Q: What is the target, and where is the site?

A: It is a VOC domain-containing protein from Sphingomonadaceae. The site lies near its C-terminus, along a helix and the loop and strand that follow. The binder is a nanobody. All structures and binding outcomes here come from computation, not measurement.

Q: The target sequence is: MATQADAGLSGVNRFIGRQFDQVAFVVDELEAAKERFGRIYGIQSWNTWRNLADGQSHKVYRGTPGDYQFSCAYGYVGDMQVELCQHDGGRSVYKDWLDTRGPGLHHLAFRLDERPEYEAACAAFEQQGAPLAMGGEIEGAGVWAYYDTVEQLGCYTELYWSSPAVLEIFERMKRGEQVEIAR

The starting nanobody is: QVQLVESGGGSVQAGGSLRLSCAASGSISSIFEIGWFRQAPGKEREGVAALLREVGATYYANSVKGRFTVSLDNAKNTVYLQMNSLKPEDTALYYCAAKTLEGRGRTDADAYTYWGQGTQVTVSA

Backbone model:
Amino acid sequence: MATQADAGLSGVNRFIGRQFDQVAFVVDELEAAKERFGRIYGIQSWNTWRNLADGQSHKVYRGTPGDYQFSCAYGYVGDMQVELCQHDGGRSVYKDWLDTRGPGLHHLAFRLDERPEYEAACAAFEQQGAPLAMGGEIEGAGVWAYYDTVEQLGCYTELYWSSPAVLEIFERMKRGEQVEIAR
Amino acid sequence: QVQLVESGGGSVQAGGSLRLSCAASGSISSIFEIGWFRQAPGKEREGVAALLREVGATYYANSVKGRFTVSLDNAKNTVYLQMNSLKPEDTALYYCAAKTLEGRGRTDADAYTYWGQGTQVTVSA
């Protein structure tokens, strides 16, 4: 028998892809986590960005303007992007998770190929009753949203879109290259 | 439609430096990414470094990270490859190449549409 939460999310599958694009963990400290995940999963190369919320716009945390700060590291197991997320300040779903569950698996993500597809997927999650828990945008580069599926699935579901430039960056990272911002 | 002209190659002792230039002309707005490739005798052409124009991101092969730097002069439409701490194994013919959006998501040489004629870099022990 479906619960109200389960019934409220039927149909969103028509708006998302047939593979996960990212698996993400929230961690207490990024450098120690890179070492552990690298040793255990054989991830040889990490690309790390600190203060990633700086320069983002349209930041939202649970219905209010977002003040979150965080850092991420990206590594790959085959084609699967492994993201490690460190809470750095403000309010965030990472902090909420750490406070209630400790470090661990936090979200699974689907990338949408085009901006209108991303917006349609977001609307589908919202219309089916999954609240937007956190999100933001890097103008011209990407947009992301975490939908609260924790009760139904045990983790958040991320939807995101990336510009061609960001997709190139991801492909370079997947091949083990170090990506730097040119000045 | 895009013309690429490399310069700056030459001979240098190990530990030395060289700066390669890649001047672009023509349909410059179509360029998504400029890459540097190199080919040593008897080997496959390999990617060395690249610069993604829209966001200014740069990429480096592990063998050159920390020694080579890519930069862009937008006013001159010229991409530079600064090569420091050169080693004999850096000896190769170096090519500048340009990728349009049709090549996005692919990183091998086949993704690049426009190529320069190459400039020789020779590093002696």
């Amino acid at each position: 028998m479906a619960t109200q939460a389960d019934a409220g999310l039927s149909g969103v599958n028509r708006f998302i892809g047939r593979q996960f694009d990212q698996v993400a963990f929230v961690v207490d400290e990024l450098e120690a986590a890179k070492e552990r995940f690298g040793r255990i999963y054989g991830i040889q190369s990490w690309n790390t960005w600190r203060n990633l919320a700086d320069g983002q716009s349209h930041k939202v945390y649970r219905g209010t303007p977002g003040d979150y700060q965080f850092s991420c590291a990206y590594g790959y197991v085959g084609d699967m992007q492994v993201e490690l997320c460190q809470h750095d300040g403000g309010r965030s779903v990472y902090k909420d998770w750490l406070d209630t569950r400790g470090p661990g698996l936090h979200h699974l993500a689907f990338r949408l190929d085009e901006r209108p597809e991303y917006e349609a997927a977001c609307a589908a999650f919202e219309q089916q009753g999954a609240p937007l828990a956190m999100g933001g945008e890097i103008e011209g580069a990407g947009v992301w949203a975490y939908y609260d599926t924790v009760e139904q699935l045990g983790c958040y579901t991320e939807l995101y879109w990336s510009s061609p430039a960001v997709l190139e960056i991801f492909e370079r990272m997947k091949r083990g290259e170090q990506v730097e911002i040119a000045r | 439609q895009v013309q690429l002209v490399e310069s700056g190659g030459g001979s240098v002792q190990a530990g030395g430096s060289l700066r390669l230039s890649c001047a672009a002309s023509g349909s410059i707005s179509s360029i998504f990414e400029i890459g540097w490739f190199r080919q040593a005798p008897g080997k496959e052409r390999e990617g060395v470094a690249a610069l993604l124009r829209e966001v200014g991101a740069t990429y480096y092969a592990n063998s050159v990270k920390g020694r080579f730097t890519v930069s862009l002069d937008n006013a001159k439409n010229t991409v530079y490859l600064q090569m420091n701490s050169l080693k004999p194994e850096d000896t190769a013919l170096y090519y500048c190449a340009a990728k349009t959006l049709e090549g996005r998501g692919r990183t091998d040489a086949d993704a690049y549409t426009y190529w320069g004629q190459g400039t020789q870099v020779t590093v002696s022990a």

How are residues numbered?

A: Sequentially along each chain, without an antibody numbering scheme. Residues named here from 164 upward are the target's, and lower numbers are the binder's. Each candidate is built on and compared with the incumbent, the best design so far.

Q: In CDR3, the G105 backbone hydrogen-bonds to E168. Does G105→S improve complementarity with the target?

A: No, predicted binding worsens, and the candidate has no reliable docked position. This spot may need glycine's small size or backbone freedom.

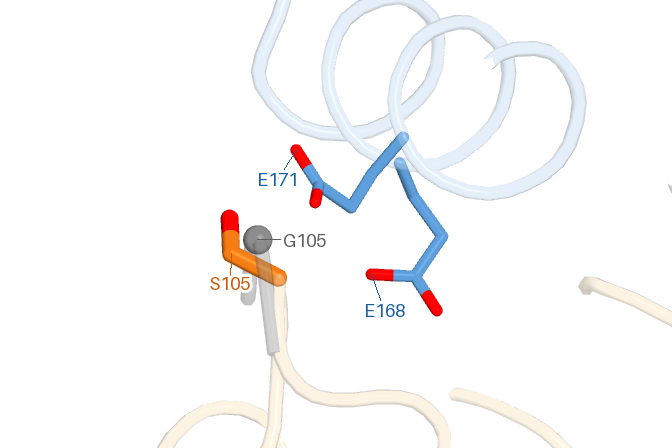
G105→S near E168 and E171, with the old side chain gray, the new one orange and target residues blue. These views use one predicted model apiece and draw its polar contacts as dashes; the text counts only contacts that most of the models share.

Q: Y59 in CDR2 rests against I169, R172 and V179. Which way does Y59→F shift affinity?

A: Upward, in the prediction, so this becomes the incumbent. F59 keeps those contacts and adds E168. The largely nonpolar patch probably suits a ring without a hydroxyl.

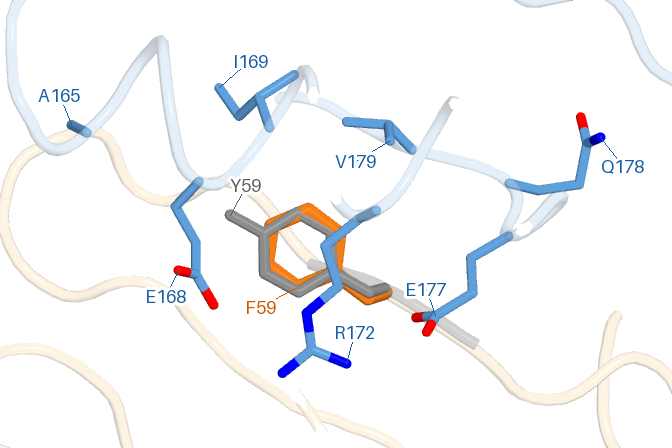
Y59→F with I169, R172, V179 and neighboring target residues.

Q: G56 in CDR2 makes a backbone-to-backbone hydrogen bond with A182. Does G56→L raise binding?

A: It doesn't; predicted binding is about flat, and the incumbent stays. Leucine keeps the bond and also touches A182, apparently to little benefit.

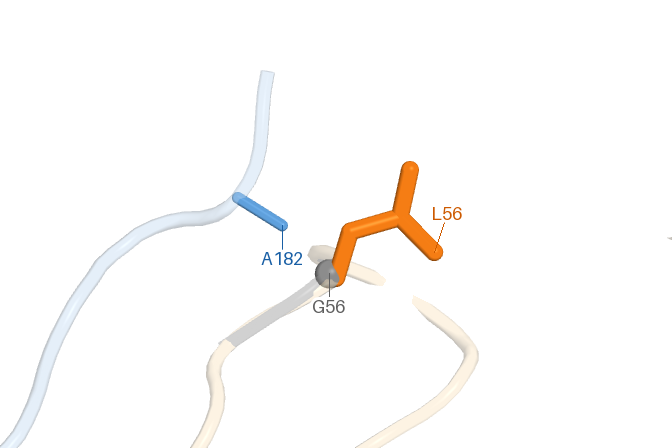
G56→L beside A182.

Q: E33 in CDR1 forms a salt bridge with R172 and lies against the like-charged E168. F59 contacts E168, I169, R172 and V179. With E33→I and F59→M, is binding predicted to drop?

A: Yes, sharply, and no dependable complex emerges. Isoleucine cannot form the salt bridge, a plausible cause, but the two replacements cannot be separated.

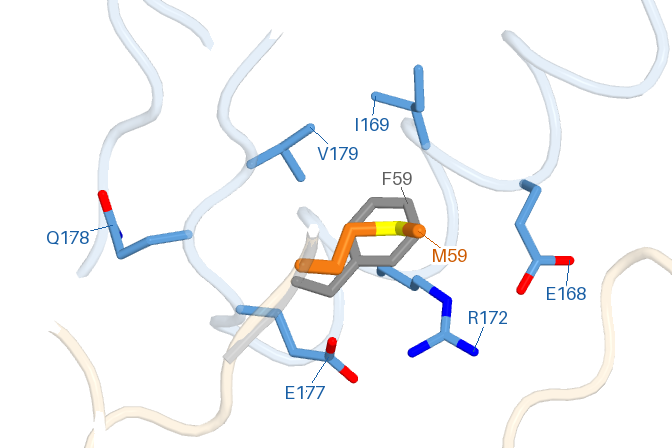
F59→M near E168, I169, R172 and V179.

Q: L52 in CDR2 nestles against A165, E168 and I169. K99 in CDR3 pairs with E168, close to the like-charged R172. Does a candidate with L52→Y and K99→E gain or lose affinity?

A: It loses a great deal of predicted affinity, and its placement is uncertain. Tyrosine may crowd the helix, glutamate may repel E168, or both.

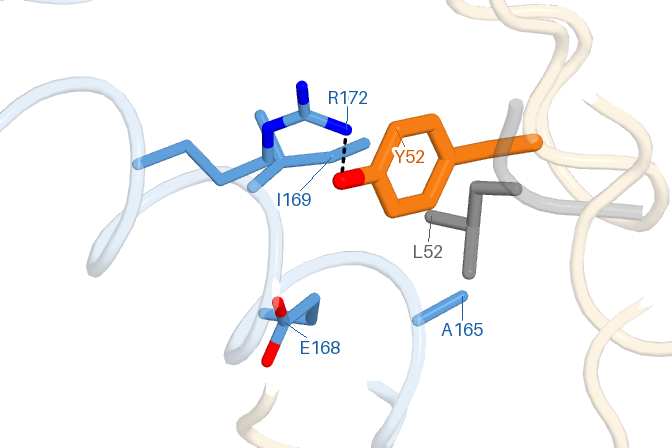
L52→Y facing A165, E168, I169 and R172.

Q: T58 in CDR2 hydrogen-bonds to the E180 backbone, including through its own backbone. Would T58→S make a stronger or weaker candidate?

A: Neither; it looks about equivalent in the model and is not kept. Serine preserves both bonds, suggesting that threonine's methyl group matters little.

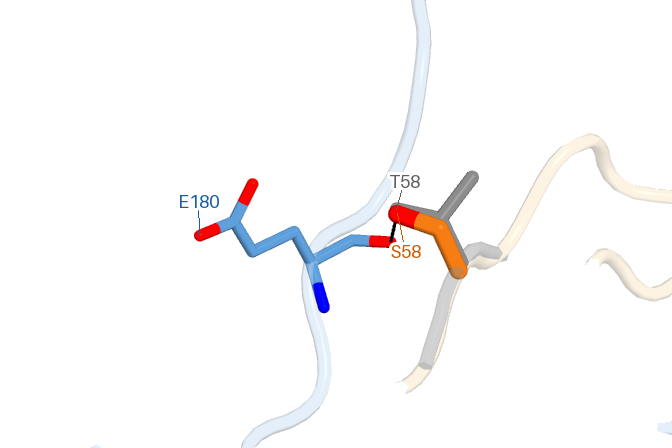
T58→S beside E180.

Q: F32 in CDR1 covers P164, A165 and E168. T107 in CDR3 lies against R172 and R175, hydrogen-bonding to the latter. Do F32→Y and T107→E improve the fit?

A: No, predicted binding is far worse, with no trustworthy arrangement. Glutamate might seem suited to two arginines, but E168, E171 and E177 are also nearby. The added hydroxyl at 32 could equally be responsible.

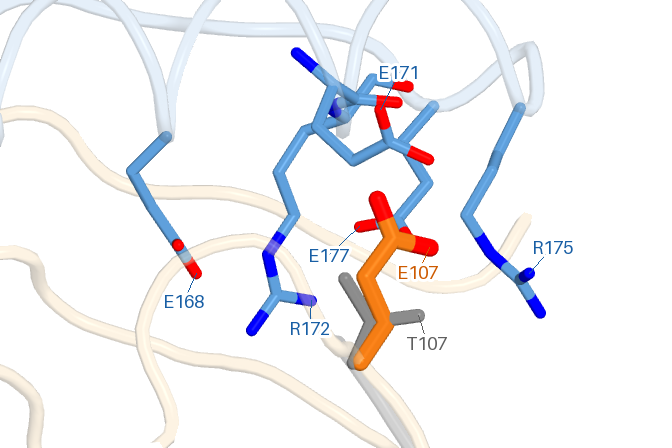
T107→E, laid onto the earlier design's pose, near E168, E171, R172, R175 and E177.

Q: Take E33→Q, G56→P, F59→Y and T107→G together. The old residues supply the R172 salt bridge, the A182 backbone bond, packing around I169 and V179, and contacts with R172 and R175. Which way does affinity move?

A: Steeply downward, by prediction, and the docking is unreliable. The candidate gives up a charge pair and the T107 side chain while restoring the less favored tyrosine, so no single cause stands out.

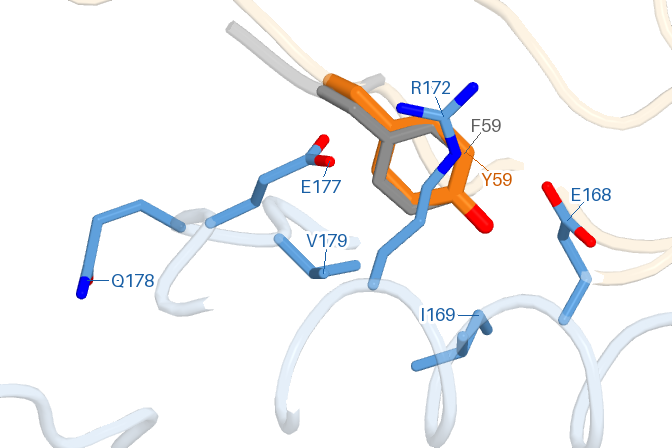
F59→Y near E168, I169, R172 and V179.

Q: G56 bonds to A182 through its backbone, and R104 in CDR3 touches P164. Does combining G56→L with R104→L raise binding?

A: It does in the prediction, and both enter the incumbent. L56 keeps the backbone bond, while L104 reaches P164, L167 and E168. Since G56→L alone was neutral, the gain probably comes from L104 covering the helix's nonpolar start.

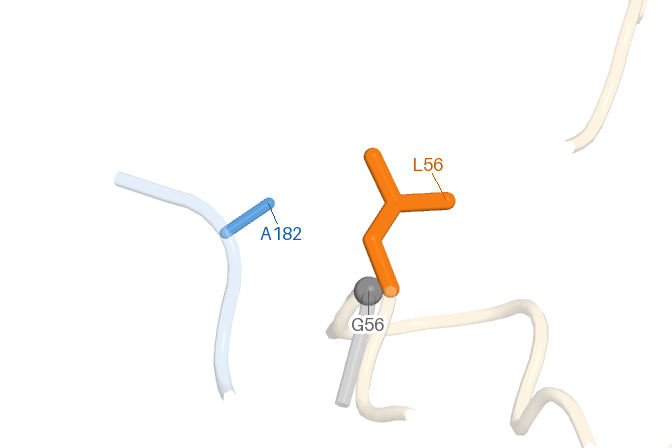
G56→L next to A182.

Q: L56 now holds that backbone bond with A182. Assume L56→P. Is binding predicted to drop?

A: No, it is predicted to stay about level, and leucine remains. Proline retains the bond and touches A182, while the binder's V55 trades A165 for I181. Proline has no backbone NH, so the bond presumably uses this position's carbonyl, which would explain the tolerance for different side chains.

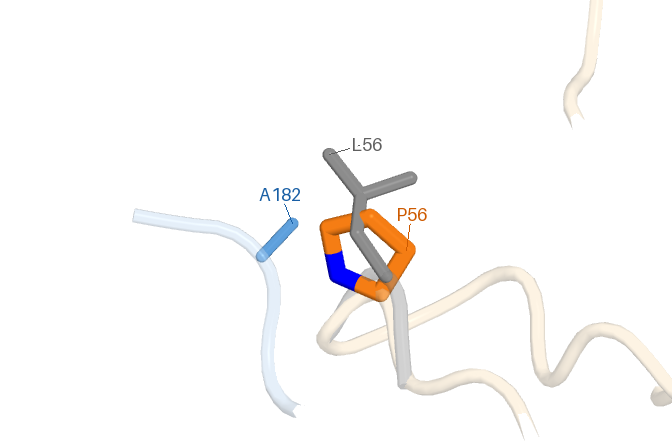
L56→P beside A182.

Q: L52 still sits against A165, E168 and I169. Does L52→I gain or lose affinity?

A: It gains predicted affinity and becomes the incumbent. I52 touches A165 and E168 but loses I169 in this model, and T107 no longer rests on R175. These contacts don't explain the gain.

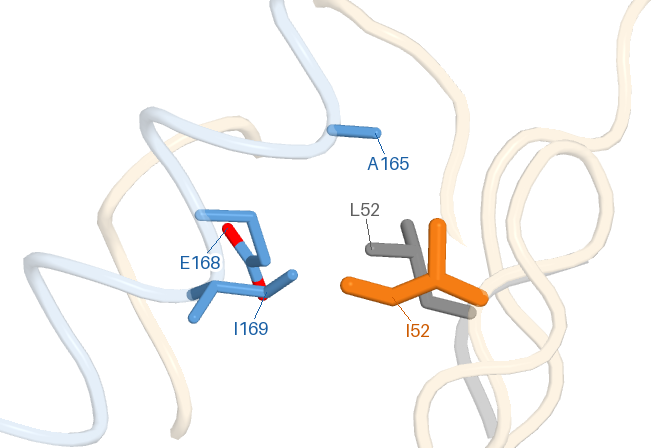
L52→I facing A165, E168 and I169.

Q: A57 in CDR2 touches I169, T58 bonds to the E180 backbone, the G105 backbone bonds to E168 and R175, and Y112 in CDR3 bonds to R172. Would A57→V, T58→N, G105→K and Y112→N make a stronger or weaker candidate?

A: Much weaker, the prediction suggests, with no settled binding position. Losing G105 is a suspect, given the serine result, though the other replacements may contribute.

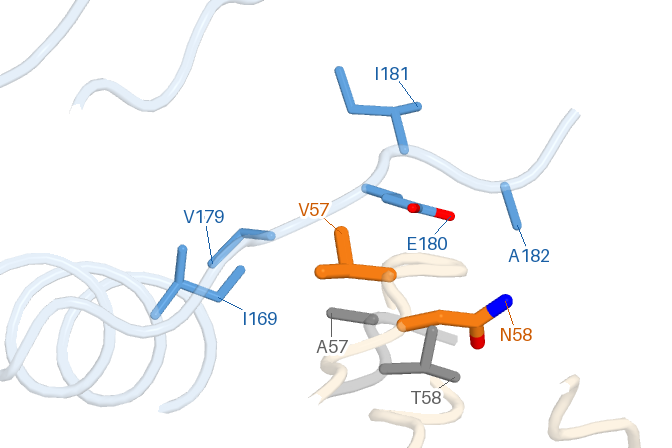
A57→V and T58→N near I169 and the stretch from V179 to A182.

Q: L56 bonds to and touches A182, F59 contacts I169, R172 and V179, G105 bonds to E168 and R175, and R106 in CDR3 only grazes those two. Do L56→M, F59→R, G105→L and R106→K improve complementarity?

A: No, modelled binding worsens greatly, and the complex is poorly defined. Arginine at 59 would bring positive charge beside R172, and G105 is again replaced. Either could hurt, but neither is isolated here.

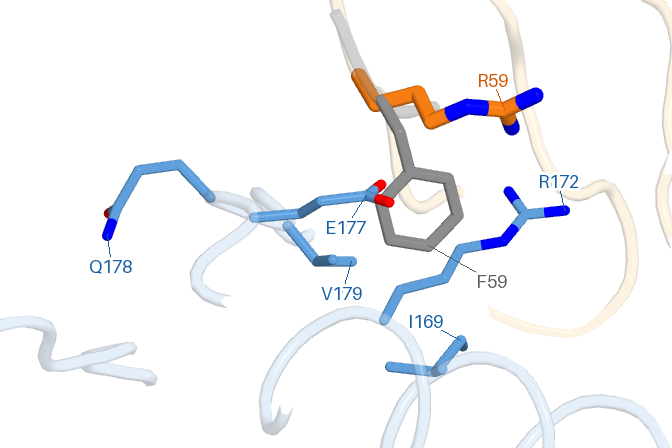
F59→R near I169, R172, E177, Q178 and V179.

Q: I28 in CDR1 and E102 in CDR3 have no steady target contact. F32 covers P164, A165 and E168, and F59 covers I169, R172 and V179. Where do I28→T, F32→L, F59→L and E102→D take affinity?

A: Upward, as computed, and all four are carried forward. L32 keeps the same partners, L59 lies against R172, E177 and V179, and T28 and D102 make no lasting contact. T107 regains R175, while T58 loses one bond to E180 and L104 loses E168. Aromatic rings appear unnecessary at 32 and 59, but no one replacement can take the credit.

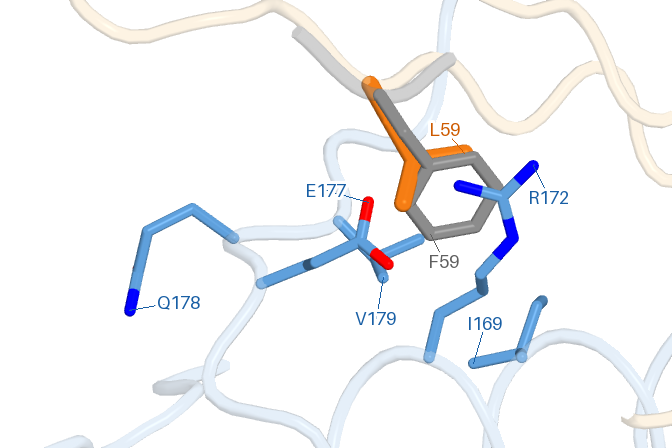
F59→L near I169, R172, E177, Q178 and V179.

Q: L32 rests on P164, A165 and E168. Does L32→I raise binding?

A: It doesn't; it lowers predicted binding, so leucine stays. I32 only brushes E168 and loses the other two. Branching nearer the backbone probably keeps it from reaching the surface that leucine and phenylalanine both cover.

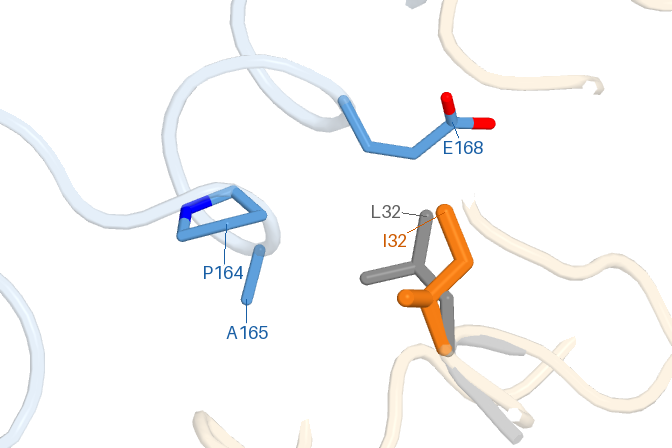
L32→I near P164, A165 and E168.

Q: Which design is best overall?

A: The current incumbent: QVQLVESGGGSVQAGGSLRLSCAASGSTSSILEIGWFRQAPGKEREGVAALIREVLATLYANSVKGRFTVSLDNAKNTVYLQMNSLKPEDTALYYCAAKTLDGLGRTDADAYTYWGQGTQVTVSA

It carries I28→T, F32→L, L52→I, G56→L, Y59→L, E102→D and R104→L. Its predicted binding is far better than the starting design's, and its interface is modelled with confidence. In that model I52 does touch I169.

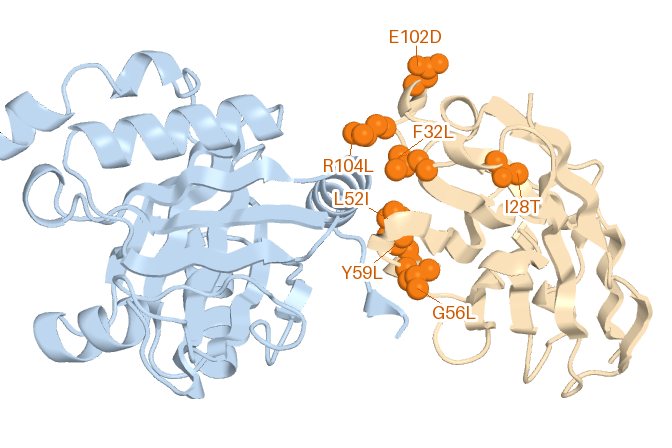
The whole final complex, with the target pale blue, the binder pale orange and side chains that differ from the start as orange spheres.

Q: What does this target want from a binder?

A: The predictions favor nonpolar side chains of the right shape along the helix. Leucines at 32 and 104, with L101, cover the area around P164, while I52, V55 and A57 cover A165 and I169. Position 59, against R172 and V179, does better with phenylalanine than tyrosine, and holds leucine in the best design.

Positions 56 and 58 grip A182 and E180 through the backbone and allow some side-chain variation. The favored designs all retain the E33 salt bridge to R172, the K99 salt bridge to E168, T107 by the target's arginines, and glycine at 105.

The predictions argue against replacing G105 or putting isoleucine at 32. Removing either salt bridge, placing tyrosine at 32 or 52, or adding charge at 59 or 107 also looks risky, though those replacements appear only in combinations.